Swapping side chains in a minibinder against a DUF4268 protein

The target is a DUF4268 domain-containing protein from a Candidatus Woesearchaeota archaeon: MPEKDKVVKELIIKQKAQFNMLEFYKFLSSWFEVNRYIFYETNYDDTRTDDKKSLKIKWNGSKDVDDYYRFSIKVTIELKNYEMIETEKEKLVDGELKVELESTLILDYEEKWQNNPTMKFLRSTADKFFFSSKHEKYIKELRNDTYDVFDKIKSFLNLQKFR

The starting design is an 87-residue minibinder: GETIREALSGGRTEEHLERVLLAEFARRFPESYRLKQLIDSGEASEADYERFIELADILKPQIYALLEEMAAVHEELEAEEAAEAAQ

Folding the sequences together gives this model.
Amino acid sequence: MPEKDKVVKELIIKQKAQFNMLEFYKFLSSWFEVNRYIFYETNYDDTRTDDKKSLKIKWNGSKDVDDYYRFSIKVTIELKNYEMIETEKEKLVDGELKVELESTLILDYEEKWQNNPTMKFLRSTADKFFFSSKHEKYIKELRNDTYDVFDKIKSFLNLQKFR
Amino acid sequence: GETIREALSGGRTEEHLERVLLAEFARRFPESYRLKQLIDSGEASEADYERFIELADILKPQIYALLEEMAAVHEELEAEEAAEAAQ
Repeated sequence: MPEKDKVVKELIIKQKAQFNMLEFYKFLSSWFEVNRYIFYETNYDDTRTDDKKSLKIKWNGSKDVDDYYRFSIKVTIELKNYEMIETEKEKLVDGELKVELESTLILDYEEKWQNNPTMKFLRSTADKFFFSSKHEKYIKELRNDTYDVFDKIKSFLNLQKFR
Repeated sequence: GETIREALSGGRTEEHLERVLLAEFARRFPESYRLKQLIDSGEASEADYERFIELADILKPQIYALLEEMAAVHEELEAEEAAEAAQ
């Protein structure tokens, strides 16, 4: 049973925004790839009610940083009352944007010893002794990654204003 | 010194297992043990922290081999006592 430590519980941007959704995806995908995360979509929900469009997308970046620890960064976007705007060169979305980030440190136990209670106890003791400092180091690294991508999302949205 | 089997023959509560394991850490991994004491006392420098992490990664196979050794000895002693109780 993997243990999960929430490292960054919630970072939120809310603003009216006009931006190129394809460019936004490519920017996120590139950031995760450069930082060695596997990046994938977990949910896509696009609905229309009375000519009002709503879009919600969830992505996850996952990185196994060693044989024991995994980084997880979830990115959720929600775009309400949006419309598509087509220019000569591109398609833009325009609406009420919410971007939410959270990140979790996951302990991923690969059991090489079968369900042995004694071995589980001995392993827990050794892990507390040898790897608690490494655990704290990884918390800092994941927090830094989370804030870095959050800041770059803000920068992306600001640059989109000058199109 | 005392073998793992000798140490475990007198009892195998979780508290005793921990004591034996920590004694083996001190014996087999003395630099790591010393650094851990500095970390726990709040006296460790940044270099001490980084060295401790580095050593833990290097020693990981030996640490887990020790756990397997202790678990195997524990299992042997439990089986011997079960066999005696069944006669």

The site is a mostly helical stretch of the target, rich in hydrophobic side chains: Met119, Phe121, Leu122, Phe129, Phe130 and Phe131. Target loops add Asp66, Asp67 and Trp113. The binder meets this surface with helices 2, 3 and 4.

Every structure and binding outcome here comes from computation, not experiment. Each mutant is built on and compared with the baseline, the best design so far, and swaps always name binder residues.

Binder Glu18, in helix 2, rests against target Phe121 and Thr125, while binder Glu68, in helix 4, touches target Met119. Is the binder worse after Glu18Asp/Glu68Lys? No, it is predicted to bind about the same, and neither swap is kept. Asp18 hydrogen-bonds to target Thr125, but Lys68 only grazes target Met119, so small gains and losses may cancel.

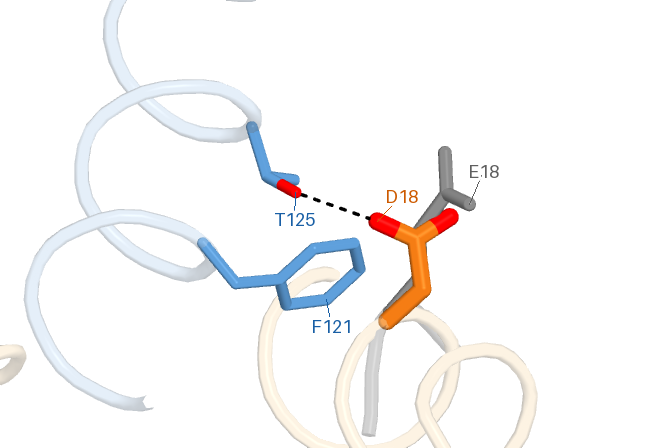
Glu18Asp beside target Phe121 and Thr125, with the old side chain gray, the new one orange and target residues blue. In every panel, a dashed line is a polar contact in that particular model; the description keeps to bonds found in a majority of the models.

In binder helix 4, Ala71 hardly reaches target Thr118, Met119 and Leu122, and His74 leans on target Thr118. What does Ala71Phe/His74Tyr do to binding? Essentially nothing, by prediction, so the baseline stays. Phe71 covers target Asn116, Thr118 and Met119, and Tyr74 hydrogen-bonds to target Thr118. The contacts do not explain why this brings no gain.

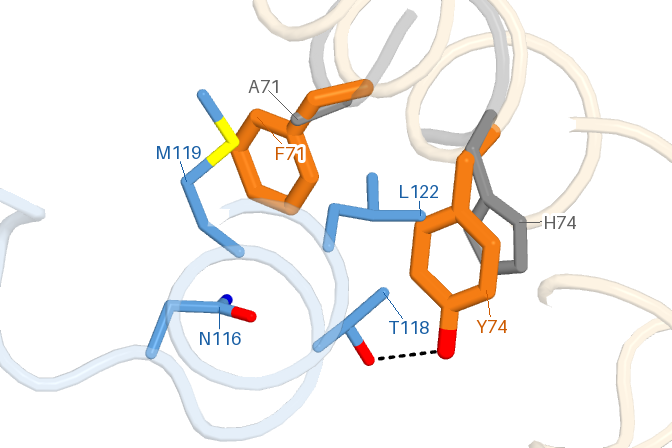
Ala71Phe/His74Tyr with target Asn116, Thr118, Met119 and Leu122.

Binder Leu22, in helix 2, lies against target Phe129. Is Leu22Ile an upgrade? No, more of a predicted sidegrade, and it is set aside. Isoleucine meets the same ring, probably as an equivalent hydrophobic partner.

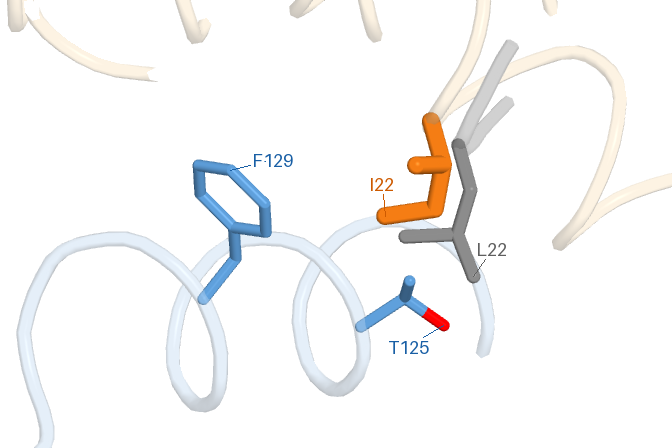
Leu22Ile near target Thr125 and Phe129.

Is the binder worse after His74Tyr alone, which replaces the ring touching target Thr118? No, modelled binding is about the same, and histidine stays. Tyrosine sits against that threonine too, suggesting that either ring serves.

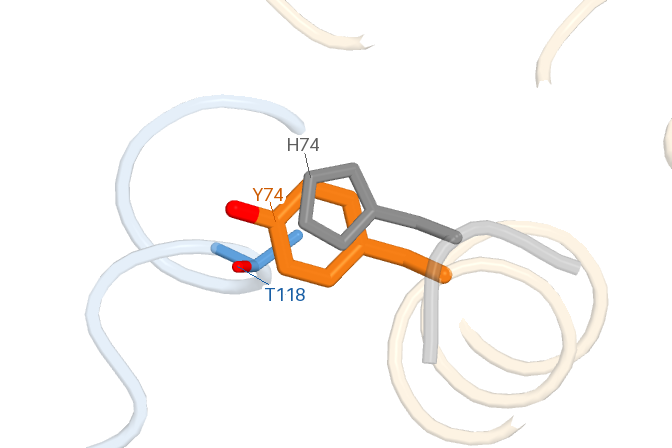
His74Tyr beside target Thr118.

Binder Phe52, in helix 4, contacts target Phe130, while binder Ala71 only brushes target Thr118, Met119 and Leu122. What consequence does Phe52His/Ala71Phe have? Predicted binding becomes stronger, and this mutant becomes the baseline. His52 still touches target Phe130 and adds hydrogen bonds to target Ser133 and the backbone of target Phe129. Phe71 again covers target Asn116, Thr118 and Met119. Since Phe71 brought no gain alongside Tyr74, histidine's polar ring is the likelier cause, though it is not tested alone.

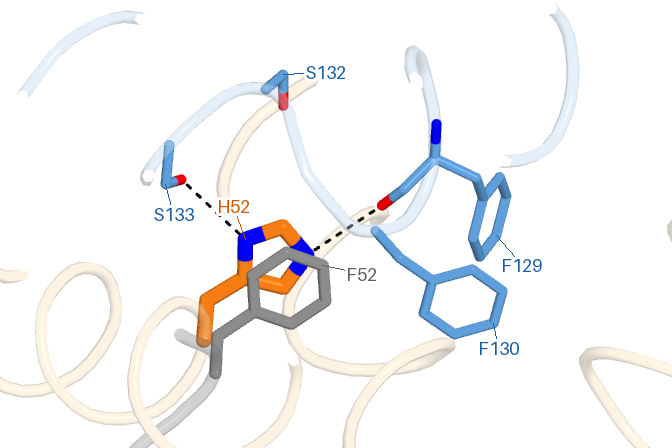
Phe52His with target Phe129, Phe130, Ser132 and Ser133.

Binder Lys60, in helix 4, forms a salt bridge with target Asp67 and touches target Phe131, but lies near the like charge of target Lys134. Is Lys60His an upgrade? No, it is computed to be a sidegrade and is not kept. His60 settles against target Tyr68 and Phe131. Ring contact and reduced repulsion may offset the lost bridge.

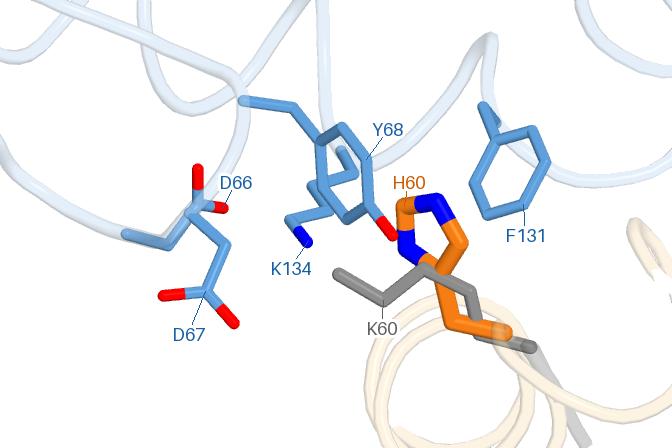
Lys60His among target Asp66, Asp67, Tyr68, Phe131 and Lys134.

Binder Leu17, in helix 2, touches target Phe121, and binder Tyr64, in helix 4, nestles among target Tyr68, Trp113 and Phe131. Does Leu17Ile/Tyr64Asn make a worse binder? No, expected binding is about the same, and the baseline holds. Ile17 keeps the leucine's partner. Asn64 retains only Trp113 of those target rings, but a hydrogen bond to target Arg123 may compensate.

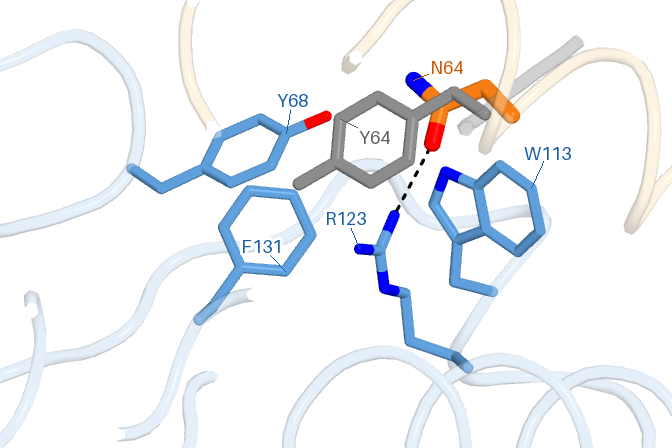
Tyr64Asn with target Tyr68, Trp113, Arg123 and Phe131.

Binder Leu22 and Lys36 both contact target Phe129, and the lysine, in helix 3, hydrogen-bonds to the backbone of target Lys128. How does Leu22Gln/Lys36Arg affect binding? The prediction is essentially unchanged, so neither swap carries forward. Those contacts survive, and Arg36 adds a hydrogen bond to target Ser132. Losses elsewhere, including binder Glu68's salt bridge, may balance it.

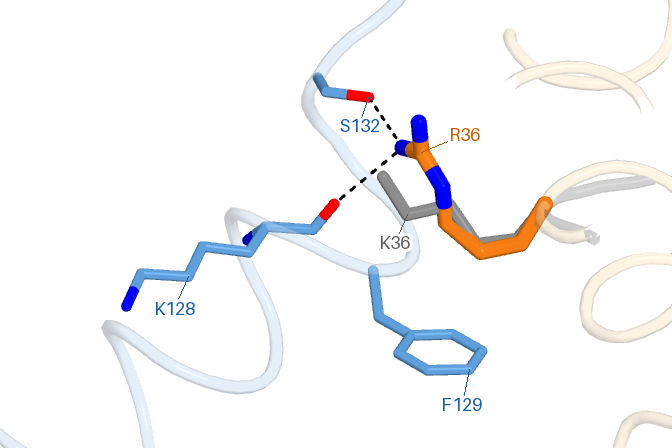
Lys36Arg near target Lys128, Phe129 and Ser132.

In the current baseline, binder Glu68 pairs with the charge of target Lys112 and touches target Trp113. Is Glu68Met an upgrade? Yes, a predicted upgrade, and it joins His52 and Phe71 in the baseline. Met68 gives up the salt bridge and lies against target Trp113 and Met119, while binder Tyr64 gains a hydrogen bond to target Asp67. A flexible hydrophobic chain probably suits this greasy patch better than a carboxylate.

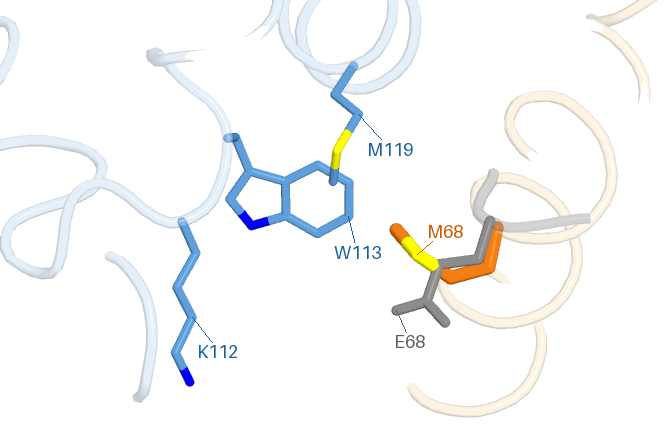
Glu68Met beside target Lys112, Trp113 and Met119.

Binder Phe25, in helix 2, spans target Thr125, Ala126, Phe129 and Phe130. Is the binder worse after Phe25Ala? No, it is modelled to bind about as well, though phenylalanine stays. Ala25 reaches only target Phe130. The contacts do not explain why losing so much costs so little.

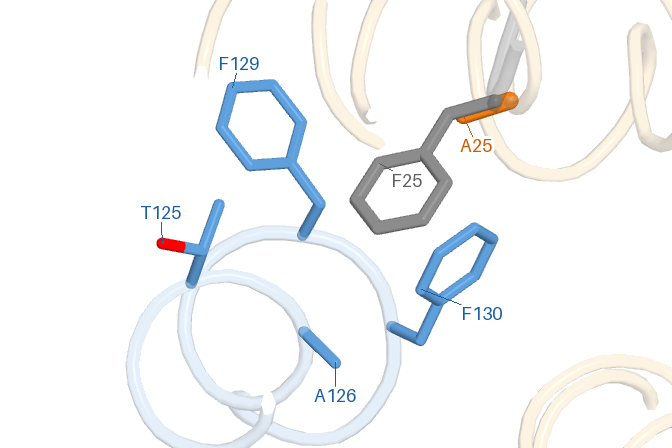
Phe25Ala with target Thr125, Ala126, Phe129 and Phe130.

Binder Tyr64 now hydrogen-bonds to target Asp67 and Arg123 and rests against target Trp113 and Phe131. What follows from Tyr64Trp? Predicted binding becomes weaker, and the swap is dropped. Trp64 keeps the aromatic neighbours but loses the hydrogen bonds, and binder Lys60 loses a salt bridge to target Asp66. Since asparagine bonded to target Arg123 and was tolerated on an earlier baseline, hydrogen bonding may matter more here than ring size.

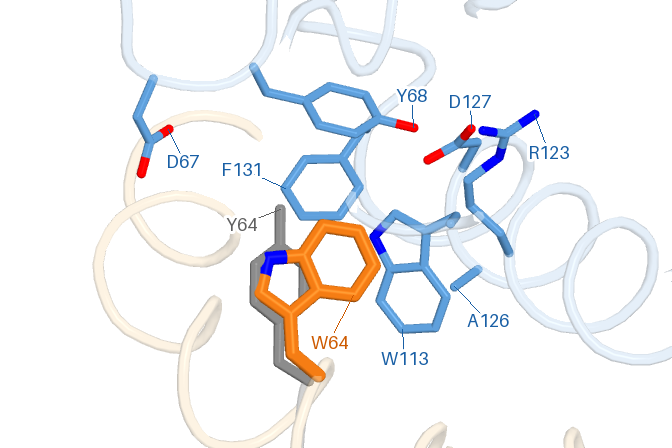
Tyr64Trp among target Asp67, Trp113, Arg123 and Phe131.

Binder Phe25 lies across the target helix from Thr125 to Phe130, and binder Lys60 now bridges to target Asp66 and Asp67. Is Phe25Leu/Lys60Met an upgrade? No, it is a large predicted downgrade and is discarded. Leu25 touches only target Phe130, Met60 touches only target Phe131, and binder Tyr64 loses hold of target Asp67. Letting go of the acidic loop is a plausible cause. However, histidine was tolerated at position 60 earlier, and neither swap here is tested alone.

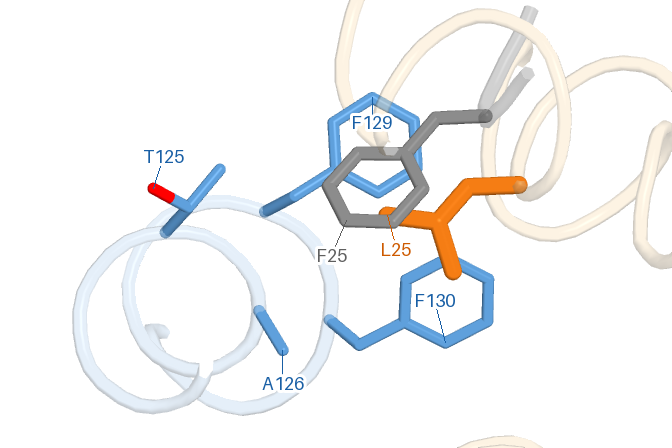
Phe25Leu with target Thr125, Ala126, Phe129 and Phe130.

Binder Leu22 meets target Phe129, and binder Leu67, in helix 4, sits among target Trp113, Leu122 and Ala126. Is the binder worse after Leu22Asn/Leu67Glu? Yes, it is predicted to bind far worse, so both leucines stay. Asn22 scarcely reaches target Phe129. Glu67 gains a salt bridge to target Arg123 but leaves target Trp113 and Leu122, and binder Lys60 and Tyr64 lose bonds to the acidic loop. A charge in this hydrophobic spot probably costs more than the bridge repays, although Asn22 may share the blame.

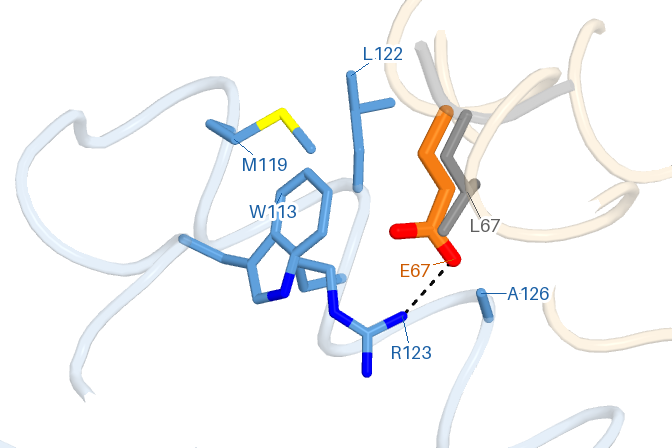
Leu67Glu among target Trp113, Met119, Leu122, Arg123 and Ala126.

Binder Ala56, in helix 4, tucks against target Phe131. What consequence does Ala56Leu have? Computed binding becomes weaker, and alanine stays. Leu56 reaches target Phe130, Phe131 and Lys134, but binder helix 2 trades some contacts with target Phe121, Leu122 and Thr125 for others. The extra bulk may nudge the binder out of its fit.

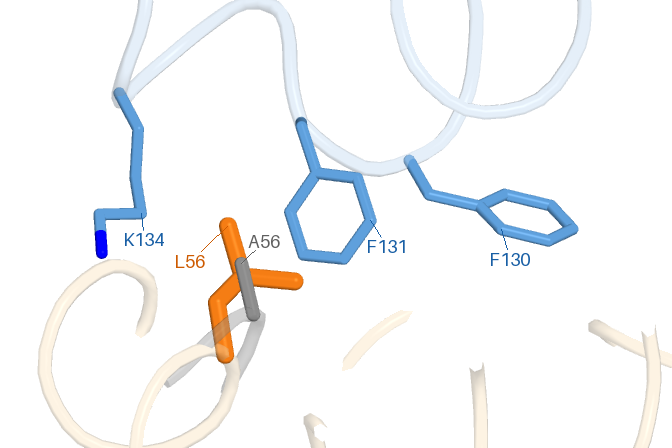
Ala56Leu beside target Phe130, Phe131 and Lys134.

Binder Ser32, in helix 3, touches target Phe130, part of the patch under binder Phe25. Is Phe25Gln/Ser32Arg an upgrade? No, the prediction is a downgrade, and the baseline stands. Gln25 retains only target Phe130, and Arg32 hydrogen-bonds to that residue's backbone. Binder Tyr33 loses its contact with target Phe129, and binder His52 its backbone bond there. As alanine was tolerated at position 25, added polarity or crowding seems a likelier cause than the missing ring.

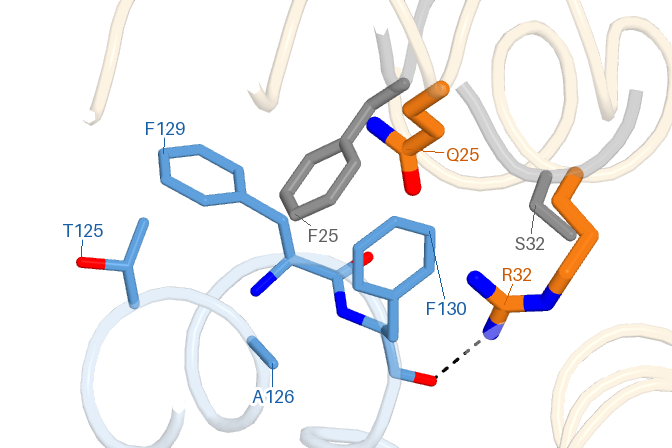
Phe25Gln/Ser32Arg with target Thr125, Ala126, Phe129 and Phe130.

Binder Ile63, in helix 4, rests on target Phe130 and Phe131, and binder Leu22 on target Phe129. What does Leu22Met/Ile63Met do to binding? It is predicted to weaken, and the mutant is dropped. The methionines keep those partners, and Met63 adds target Ala126. Yet binder Lys36 loses its bond to the target backbone, and binder Lys60 its bridge to target Asp66. The longer chains may unsettle the surrounding fit, though their effects cannot be separated.

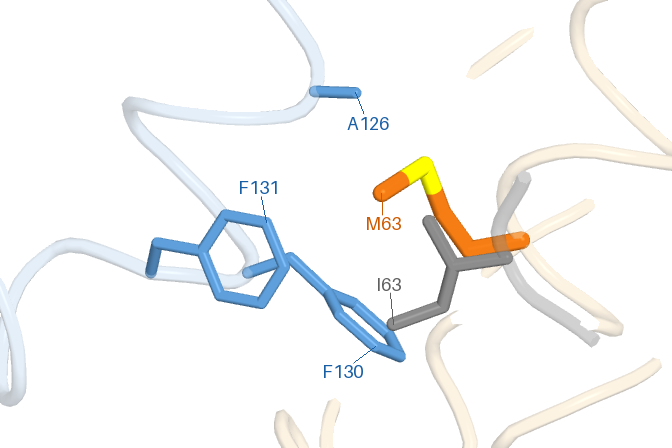
Ile63Met near target Ala126, Phe130 and Phe131.

The best design overall carries Phe52His/Glu68Met/Ala71Phe and is predicted to bind far better than the start, with a confidently modelled interface. Its sequence is: GETIREALSGGRTEEHLERVLLAEFARRFPESYRLKQLIDSGEASEADYERHIELADILKPQIYALLMEMFAVHEELEAEEAAEAAQ

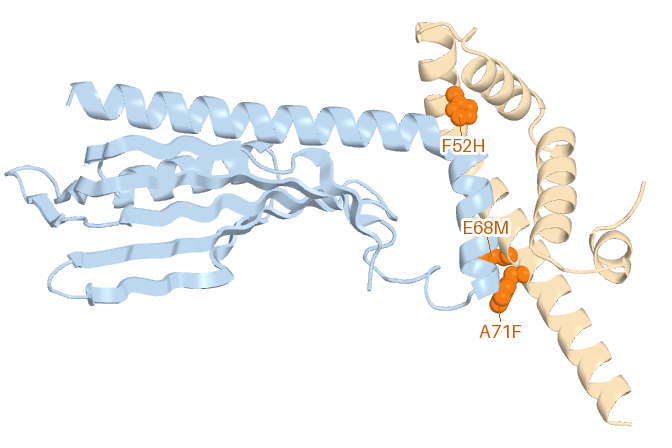
The final complex, with the target pale blue, the binder pale orange and the Phe52His/Glu68Met/Ala71Phe side chains as orange spheres.

Against this target, the predictions favor a hydrophobic core with well-placed polar groups around it. Binder Ile63 and Leu67 meet the target's aromatic and aliphatic surface, Met68 suits target Trp113 and Met119, and position 56 does better small. Phe71 adds contact, though its own benefit is unproven. For polar contacts, the predictions favor histidine at binder position 52 beside target Ser133, a hydrogen-bonding side chain at 64 facing target Arg123, and keeping Lys60 by the acidic loop.

Binder positions 17, 18, 22, 25, 36 and 74 each tolerate some change without predicted gain. The predictions argue against leucine at 56 and tryptophan at 64. Less certainly, because the swaps came in pairs, they also argue against a charge at 67, methionine at 60 or 63, and glutamine at 25 with arginine at 32. A new contact is worth weighing against what it displaces elsewhere in the interface.